# Side-chain swaps in a minibinder against ribonuclease VapC

A lone phenylalanine sits among the aliphatic side chains and arginines of this site on ribonuclease VapC from Bifidobacteriaceae. A 63-residue minibinder faces it with two helices. All structures and effects on binding described here are computed, and none is measured in a laboratory.

Target sequence: MIVLDTNVVSEIISRPKPNEAVRDWIISQPLTDMYLTSITVAELLFGVALLDESRKKQRIKQAVSACIETFRNRTIPFDSRAAPHYAVIVAARQRMGNRIGPQDAMIAAIARSRGMAVATRNVRDFEGTGVELINPWERPRSG

Starting binder: SDLEFVVEFVGLMYALMKQWLIESGSDTEEAFEEVRNFAIERLKKQLKYLEKKEKKEKKKKKN

Modelled complex:
Amino acid sequence: MIVLDTNVVSEIISRPKPNEAVRDWIISQPLTDMYLTSITVAELLFGVALLDESRKKQRIKQAVSACIETFRNRTIPFDSRAAPHYAVIVAARQRMGNRIGPQDAMIAAIARSRGMAVATRNVRDFEGTGVELINPWERPRSG
Amino acid sequence: SDLEFVVEFVGLMYALMKQWLIESGSDTEEAFEEVRNFAIERLKKQLKYLEKKEKKEKKKKKN
């Protein structure tokens, strides 16, 4: 089971032509393994709110809305199950002198509490969290 | 339900691909047919995954 980070979701729904490796990766997976977090929902809506009024904004707003509705039963909140994992993750990163952003720490904590991987472009942001990381932009080299 | 989710997700991808054809000026009847066939093939693959998952869950409950 896989939590999709905001940058993976944005690549698929907000770009005119998504990166081919990302598209190929997601369609190769059982779609029922895919989840969002409430953190990603908030970040997608924030991104829409920042756009100037335009036809582009309306298109992206519609795409974000449809995505949120599609995942309405597959969006995992930050709750008391995730809270202990958040504390461990943030403390460990702080001791290493490598602070983690609060949004990324919450996503990692949610995923860790549920035994899920995180799909993200920015695997470095999630290093040392104890979560399995998948970068859909980087495909293994086939022989 | 898992079926509802899969249908909705594939439908979303289909709608986005059609929108790209229109915006890029590549909205020929042939291009729309290709996108439709792609979406149908993806849906068939996903339904096959669901059937395997449901058979596993029935076996587990039976035991």

Each step modifies the parent sequence, meaning the best design so far. Residues belong to the binder unless marked as the target's.

## Step 1: D2S+F5W+V6M

These swaps are predicted to diminish binding sharply. S2 gives up the salt bridge to target R74, and M6 finds no steady partner. W5 still lies against target L31 and F71, but trades packing on target T70 for a backbone hydrogen bond. Lost charge pairing or added bulk may be responsible.

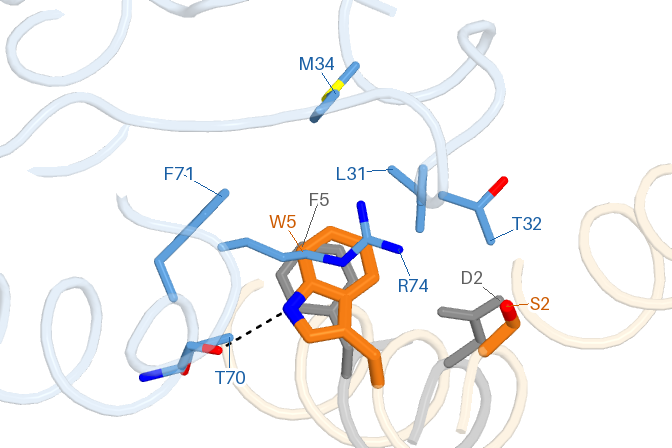
F5W and D2S beside target L31, F71 and R74, with old side chains gray, new ones orange and target residues blue. Here and below, any dashes link polar atoms that lie close in one sampled model; some don't hold up in repeat predictions, and the text doesn't count them.

## Step 2: E8A+F9Y+L16P

The variant underperforms in silico. A8 cannot keep the salt bridge to target R72, although Y9 retains its packing and adds target M34. P16 still meets target I13, but proline lacks an amide hydrogen and probably strains the first helix.

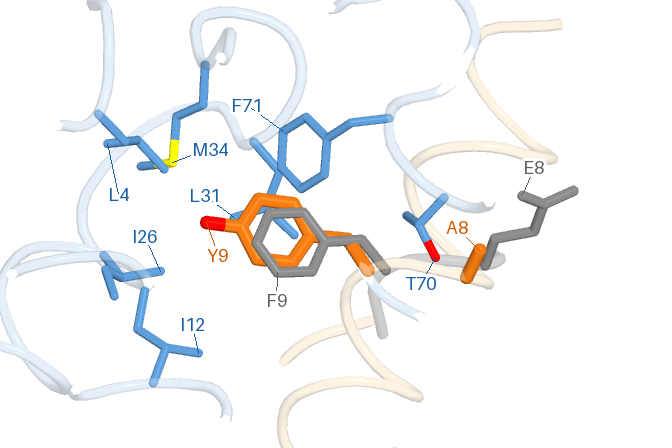
F9Y and E8A near target L31, M34, T70 and F71.

## Step 3: E4I+E8Q+Q46R

The calculation strongly disfavors this set. R46 stays against target L31 but loses glutamine's hydrogen bonds to the backbone of target Q29 and L31. Neutral Q8 forfeits the salt bridge to target R72. Position 4 makes no steady contact either way, so these polar losses are the likelier causes.

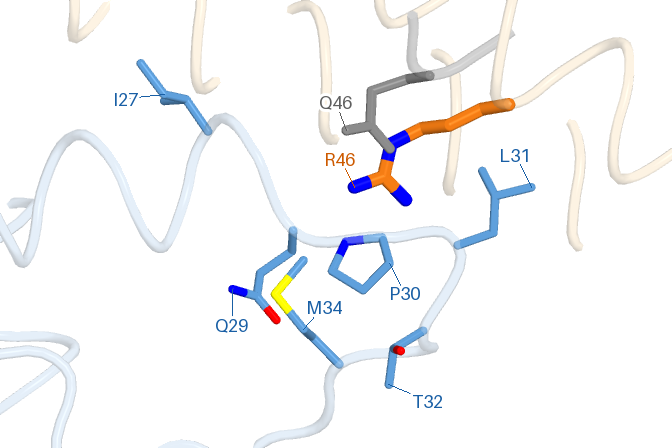
Q46R beside target Q29, P30 and L31.

## Step 4: D2S+E4S+L12M

Predicted binding is essentially unchanged, and the parent sequence stays. M12 covers target A66 and C67 as leucine does, while S4 remains off the interface. S2 again loses the salt bridge to target R74, suggesting that this loss alone does not explain step 1.

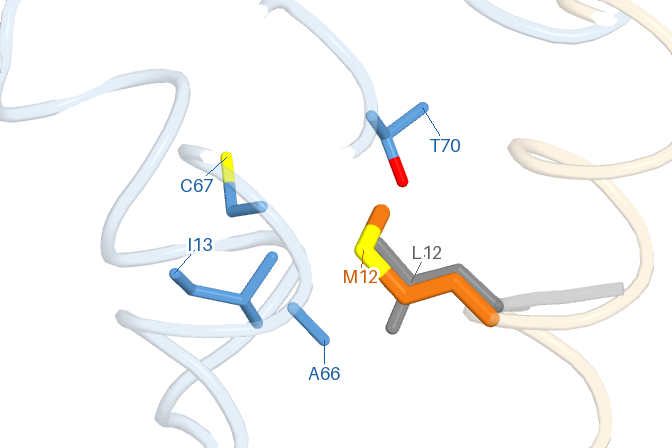
L12M near target A66 and C67.

## Step 5: F5P+L16S+Y49F

This combination underperforms by a wide margin in silico. Proline abandons nearly all of F5's packing on target L31, T32, T70, F71 and R74, and S16 only grazes target I13. F49 extends from target P30 to S28 and Q29, apparently too little to compensate.

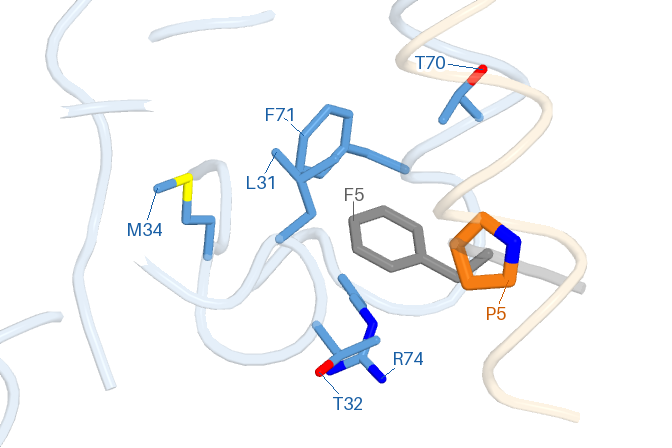
F5P among target L31, T32, T70, F71 and R74.

## Step 6: F9Y+K45R+Q46M

The trio is heavily disfavored by the calculation, which cannot place the binder reliably, so no new contacts can be read. Plausibly, methionine cannot replace Q46's hydrogen bonds, and Y9's hydroxyl is ill suited to nonpolar target L31 and F71.

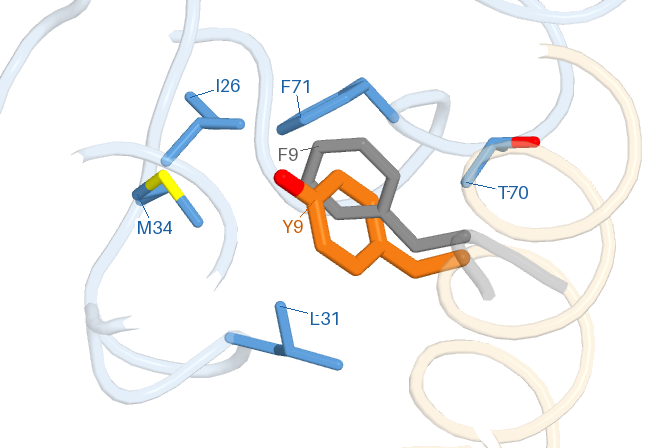
F9Y with target L31, M34 and F71.

## Step 7: M13L+L16D+Y49F

Together these swaps are predicted to boost binding, and all enter the parent sequence. L13 keeps target I27 and adds target I12, while D16 moves from target I13 to I12. F49 spreads over target S28, Q29 and P30, and unchanged F9 gains target I12 and M34. Broader nonpolar packing may explain the gain, though no single swap can be credited.

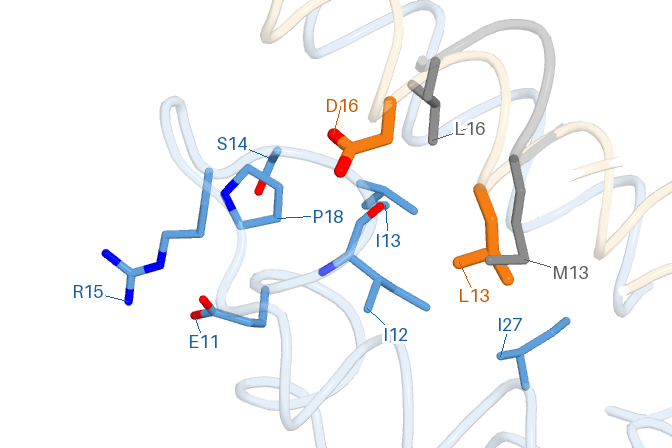
L16D and M13L near target I12, I13 and I27.

## Step 8: Q19L+W20M+R42L

The variant ties with the parent sequence in silico and is not retained. L19 and L42 preserve packing on target R59 and I27, respectively. Flexible M20 keeps target P16 and exchanges target K17 and P18 for S14, R15 and R59, seemingly an even trade.

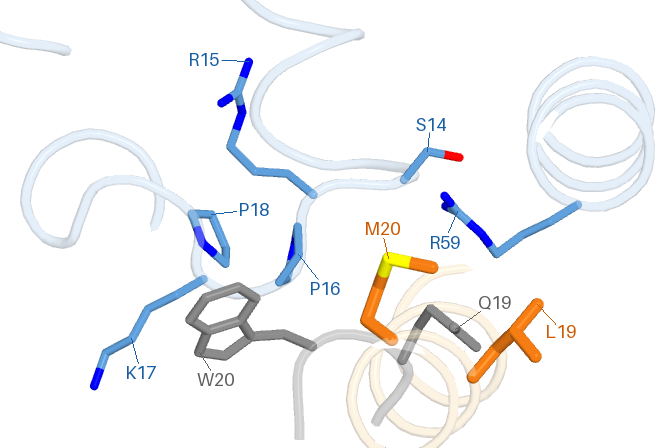
W20M and Q19L beside target S14, R15, P16 and R59.

## Step 9: E8R+M17K+W20M

Binding is predicted to diminish with this set. R8 loses the salt bridge to target R72, and K17 puts a positive charge near target R23, where methionine packed. M20 makes no lasting contact, and E23's salt bridge to target R59 disappears. Added positive charge may suit this arginine-rich surface poorly in this pose.

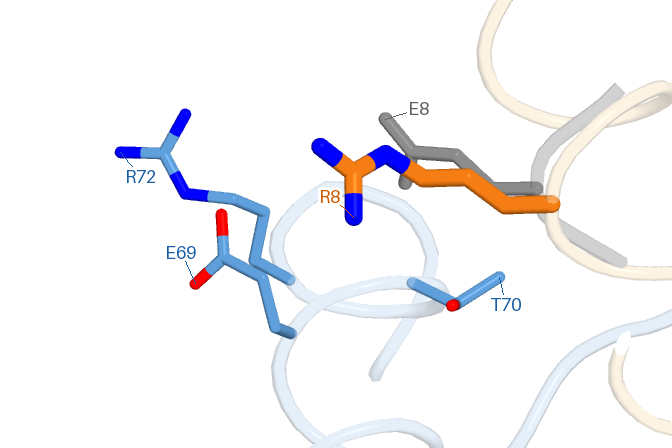
E8R near target E69, T70 and R72.

## Step 10: F5Y+E23W+K53Y

These swaps underperform severely in silico, leaving no dependable pose to interpret. W23 removes the acid paired with target R59, and Y5 adds a hydroxyl to a closely packed ring. Either might outweigh any relief from removing K53's charge near target R74.

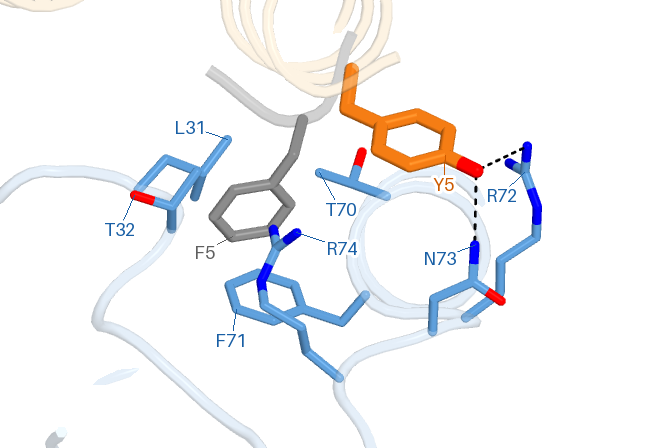
F5Y among target L31, T70, F71 and R74.

## Step 11: D2E+F5Y+F9V

A large drop in binding is predicted, and the binder's placement is uncertain. E2 conserves charge, so suspicion falls on the aromatic positions. Y5 again adds polarity, and valine is probably too short to reproduce F9's reach across target I12, I26, L31, M34 and F71.

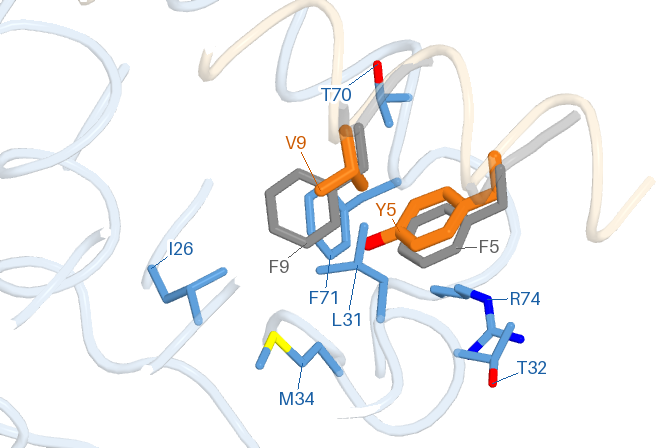
F5Y and F9V, overlaid on the parent's pose, near target I26, L31 and F71.

## Step 12: L12N+M17K+R42L

This variant outperforms the parent sequence in silico and replaces it. The pose shifts. N12 keeps target A66, leaves target C67 and hydrogen-bonds to target T70, as E8 now does. K17 trades methionine's packing on target R23 for hydrogen bonds to the backbone of target I12 and R15. L42 stays on target I27, while F9's contacts narrow.

The new hydrogen bonds may outweigh the lost packing. K17 lies near a like charge in step 9, so its value appears to depend on the pose and accompanying swaps.

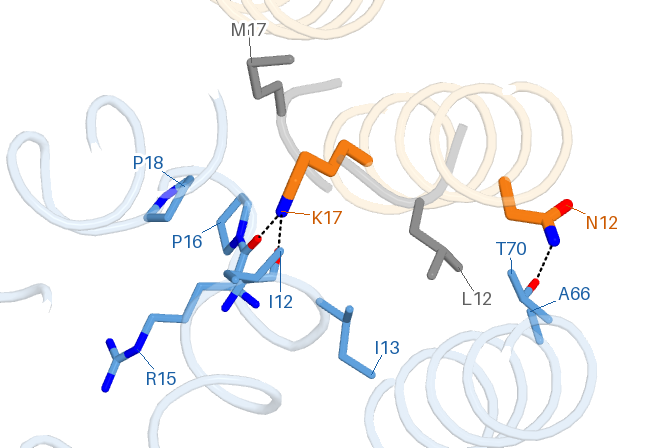
L12N and M17K with target I12, R15, A66 and T70.

## Step 13: F9Y+E41K+Q46R

The calculation strongly disfavors these swaps and yields no trustworthy pose. Judging from the parent, K41 would turn a salt bridge with target R23 into repulsion, and R46 could lose the hydrogen bonds to the backbone of target I27, Q29 and L31. Y9's share cannot be separated.

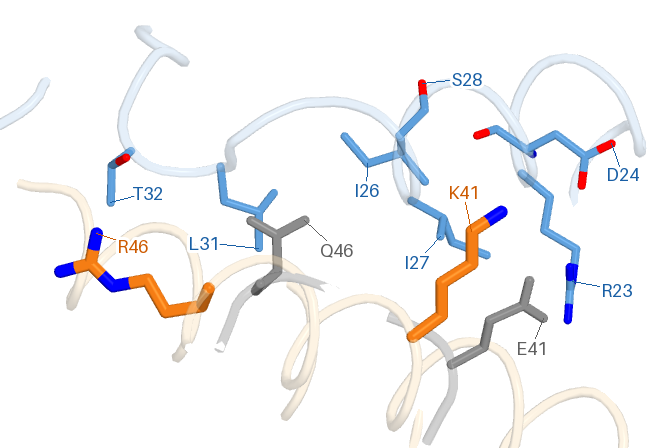
Q46R and E41K, overlaid on the parent's pose, near target R23, I27 and L31.

## Step 14: E8H+F9Y+L42Y

In silico, the design greatly underperforms. H8 loses both the salt bridge to target R72 and the hydrogen bond to target T70. Y9 keeps the same partners, and Y42 adds target L31 to I27. Position 8 is the clearest suspect, although L13 and W20 also lose some packing.

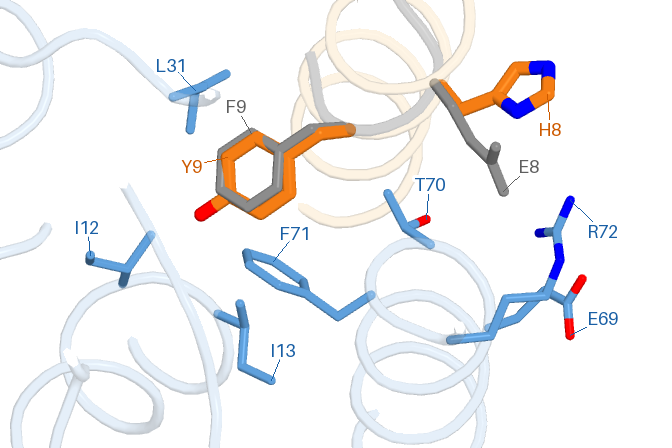
F9Y and E8H beside target L31, T70, F71 and R72.

## Step 15: E8H+E41K+F49L

This set is predicted to diminish binding substantially. H8 again only brushes target T70, and K41 keeps target I27 but loses the salt bridge to target R23. The smaller L49 covers only target P30. Polar and packing losses probably add up.

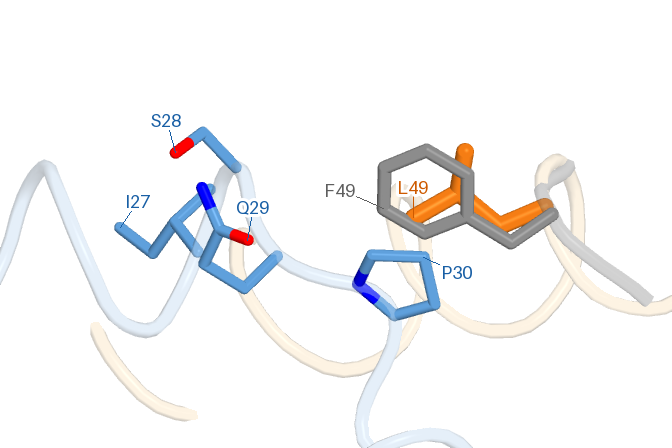
F49L beside target S28, Q29 and P30.

## Step 16: E8L+E23L+Q46G

The swaps are sharply disfavored by the calculation, and no reliable complex emerges. The leucines remove the acids facing target R72 and R59. Glycine deletes the amide that bonds to the target backbone and may also loosen the second helix.

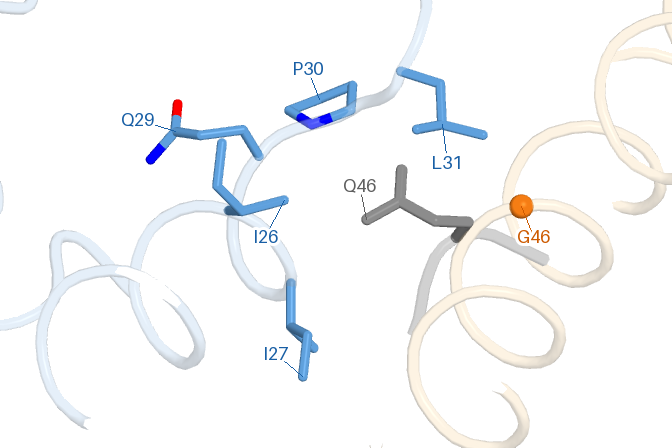
Q46G near target I27, Q29 and L31.

## The resulting design

The best design comes from step 12. It carries L12N+L16D+M13L+M17K+R42L+Y49F and outperforms the starting binder in silico, with a confidently modelled interface.

Final binder: SDLEFVVEFVGNLYADKKQWLIESGSDTEEAFEEVRNFAIELLKKQLKFLEKKEKKEKKKKKN

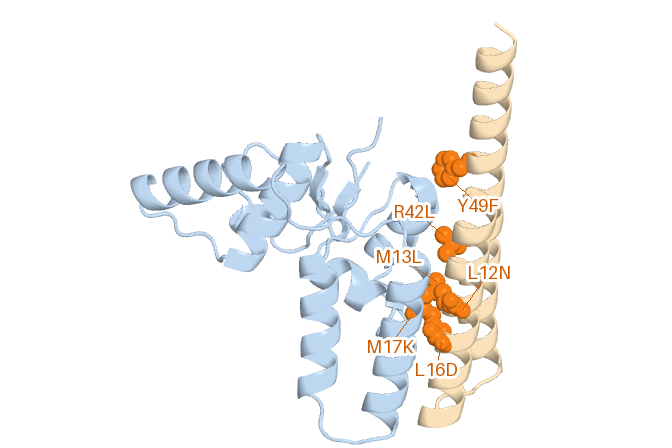
The final complex, with the target pale blue, the binder pale orange and side chains that differ from the start as orange spheres.

## What this target wants from a binder

The predictions favor phenylalanines at positions 5 and 9, against target L31 and F71, and glutamine at 46 to hydrogen-bond with the backbone of target I27, Q29 and L31. They also favor glutamates facing arginines: E8 with target R72 and, on thinner evidence, E23 with target R59 and E41 with target R23.

Around this core, the favored design places nonpolar L13 on target I12 and I13, and F49 on target S28 to P30. Polar N12 and K17 bond to target T70 and the target backbone, respectively. Positions 2, 4 and 19 appear more tolerant.

The predictions argue against tyrosine at 5 or 9, proline in the first helix, shrinking the core aromatics, and replacing E8 or Q46. Because every swap is tested alongside others, these preferences remain inferences from combinations.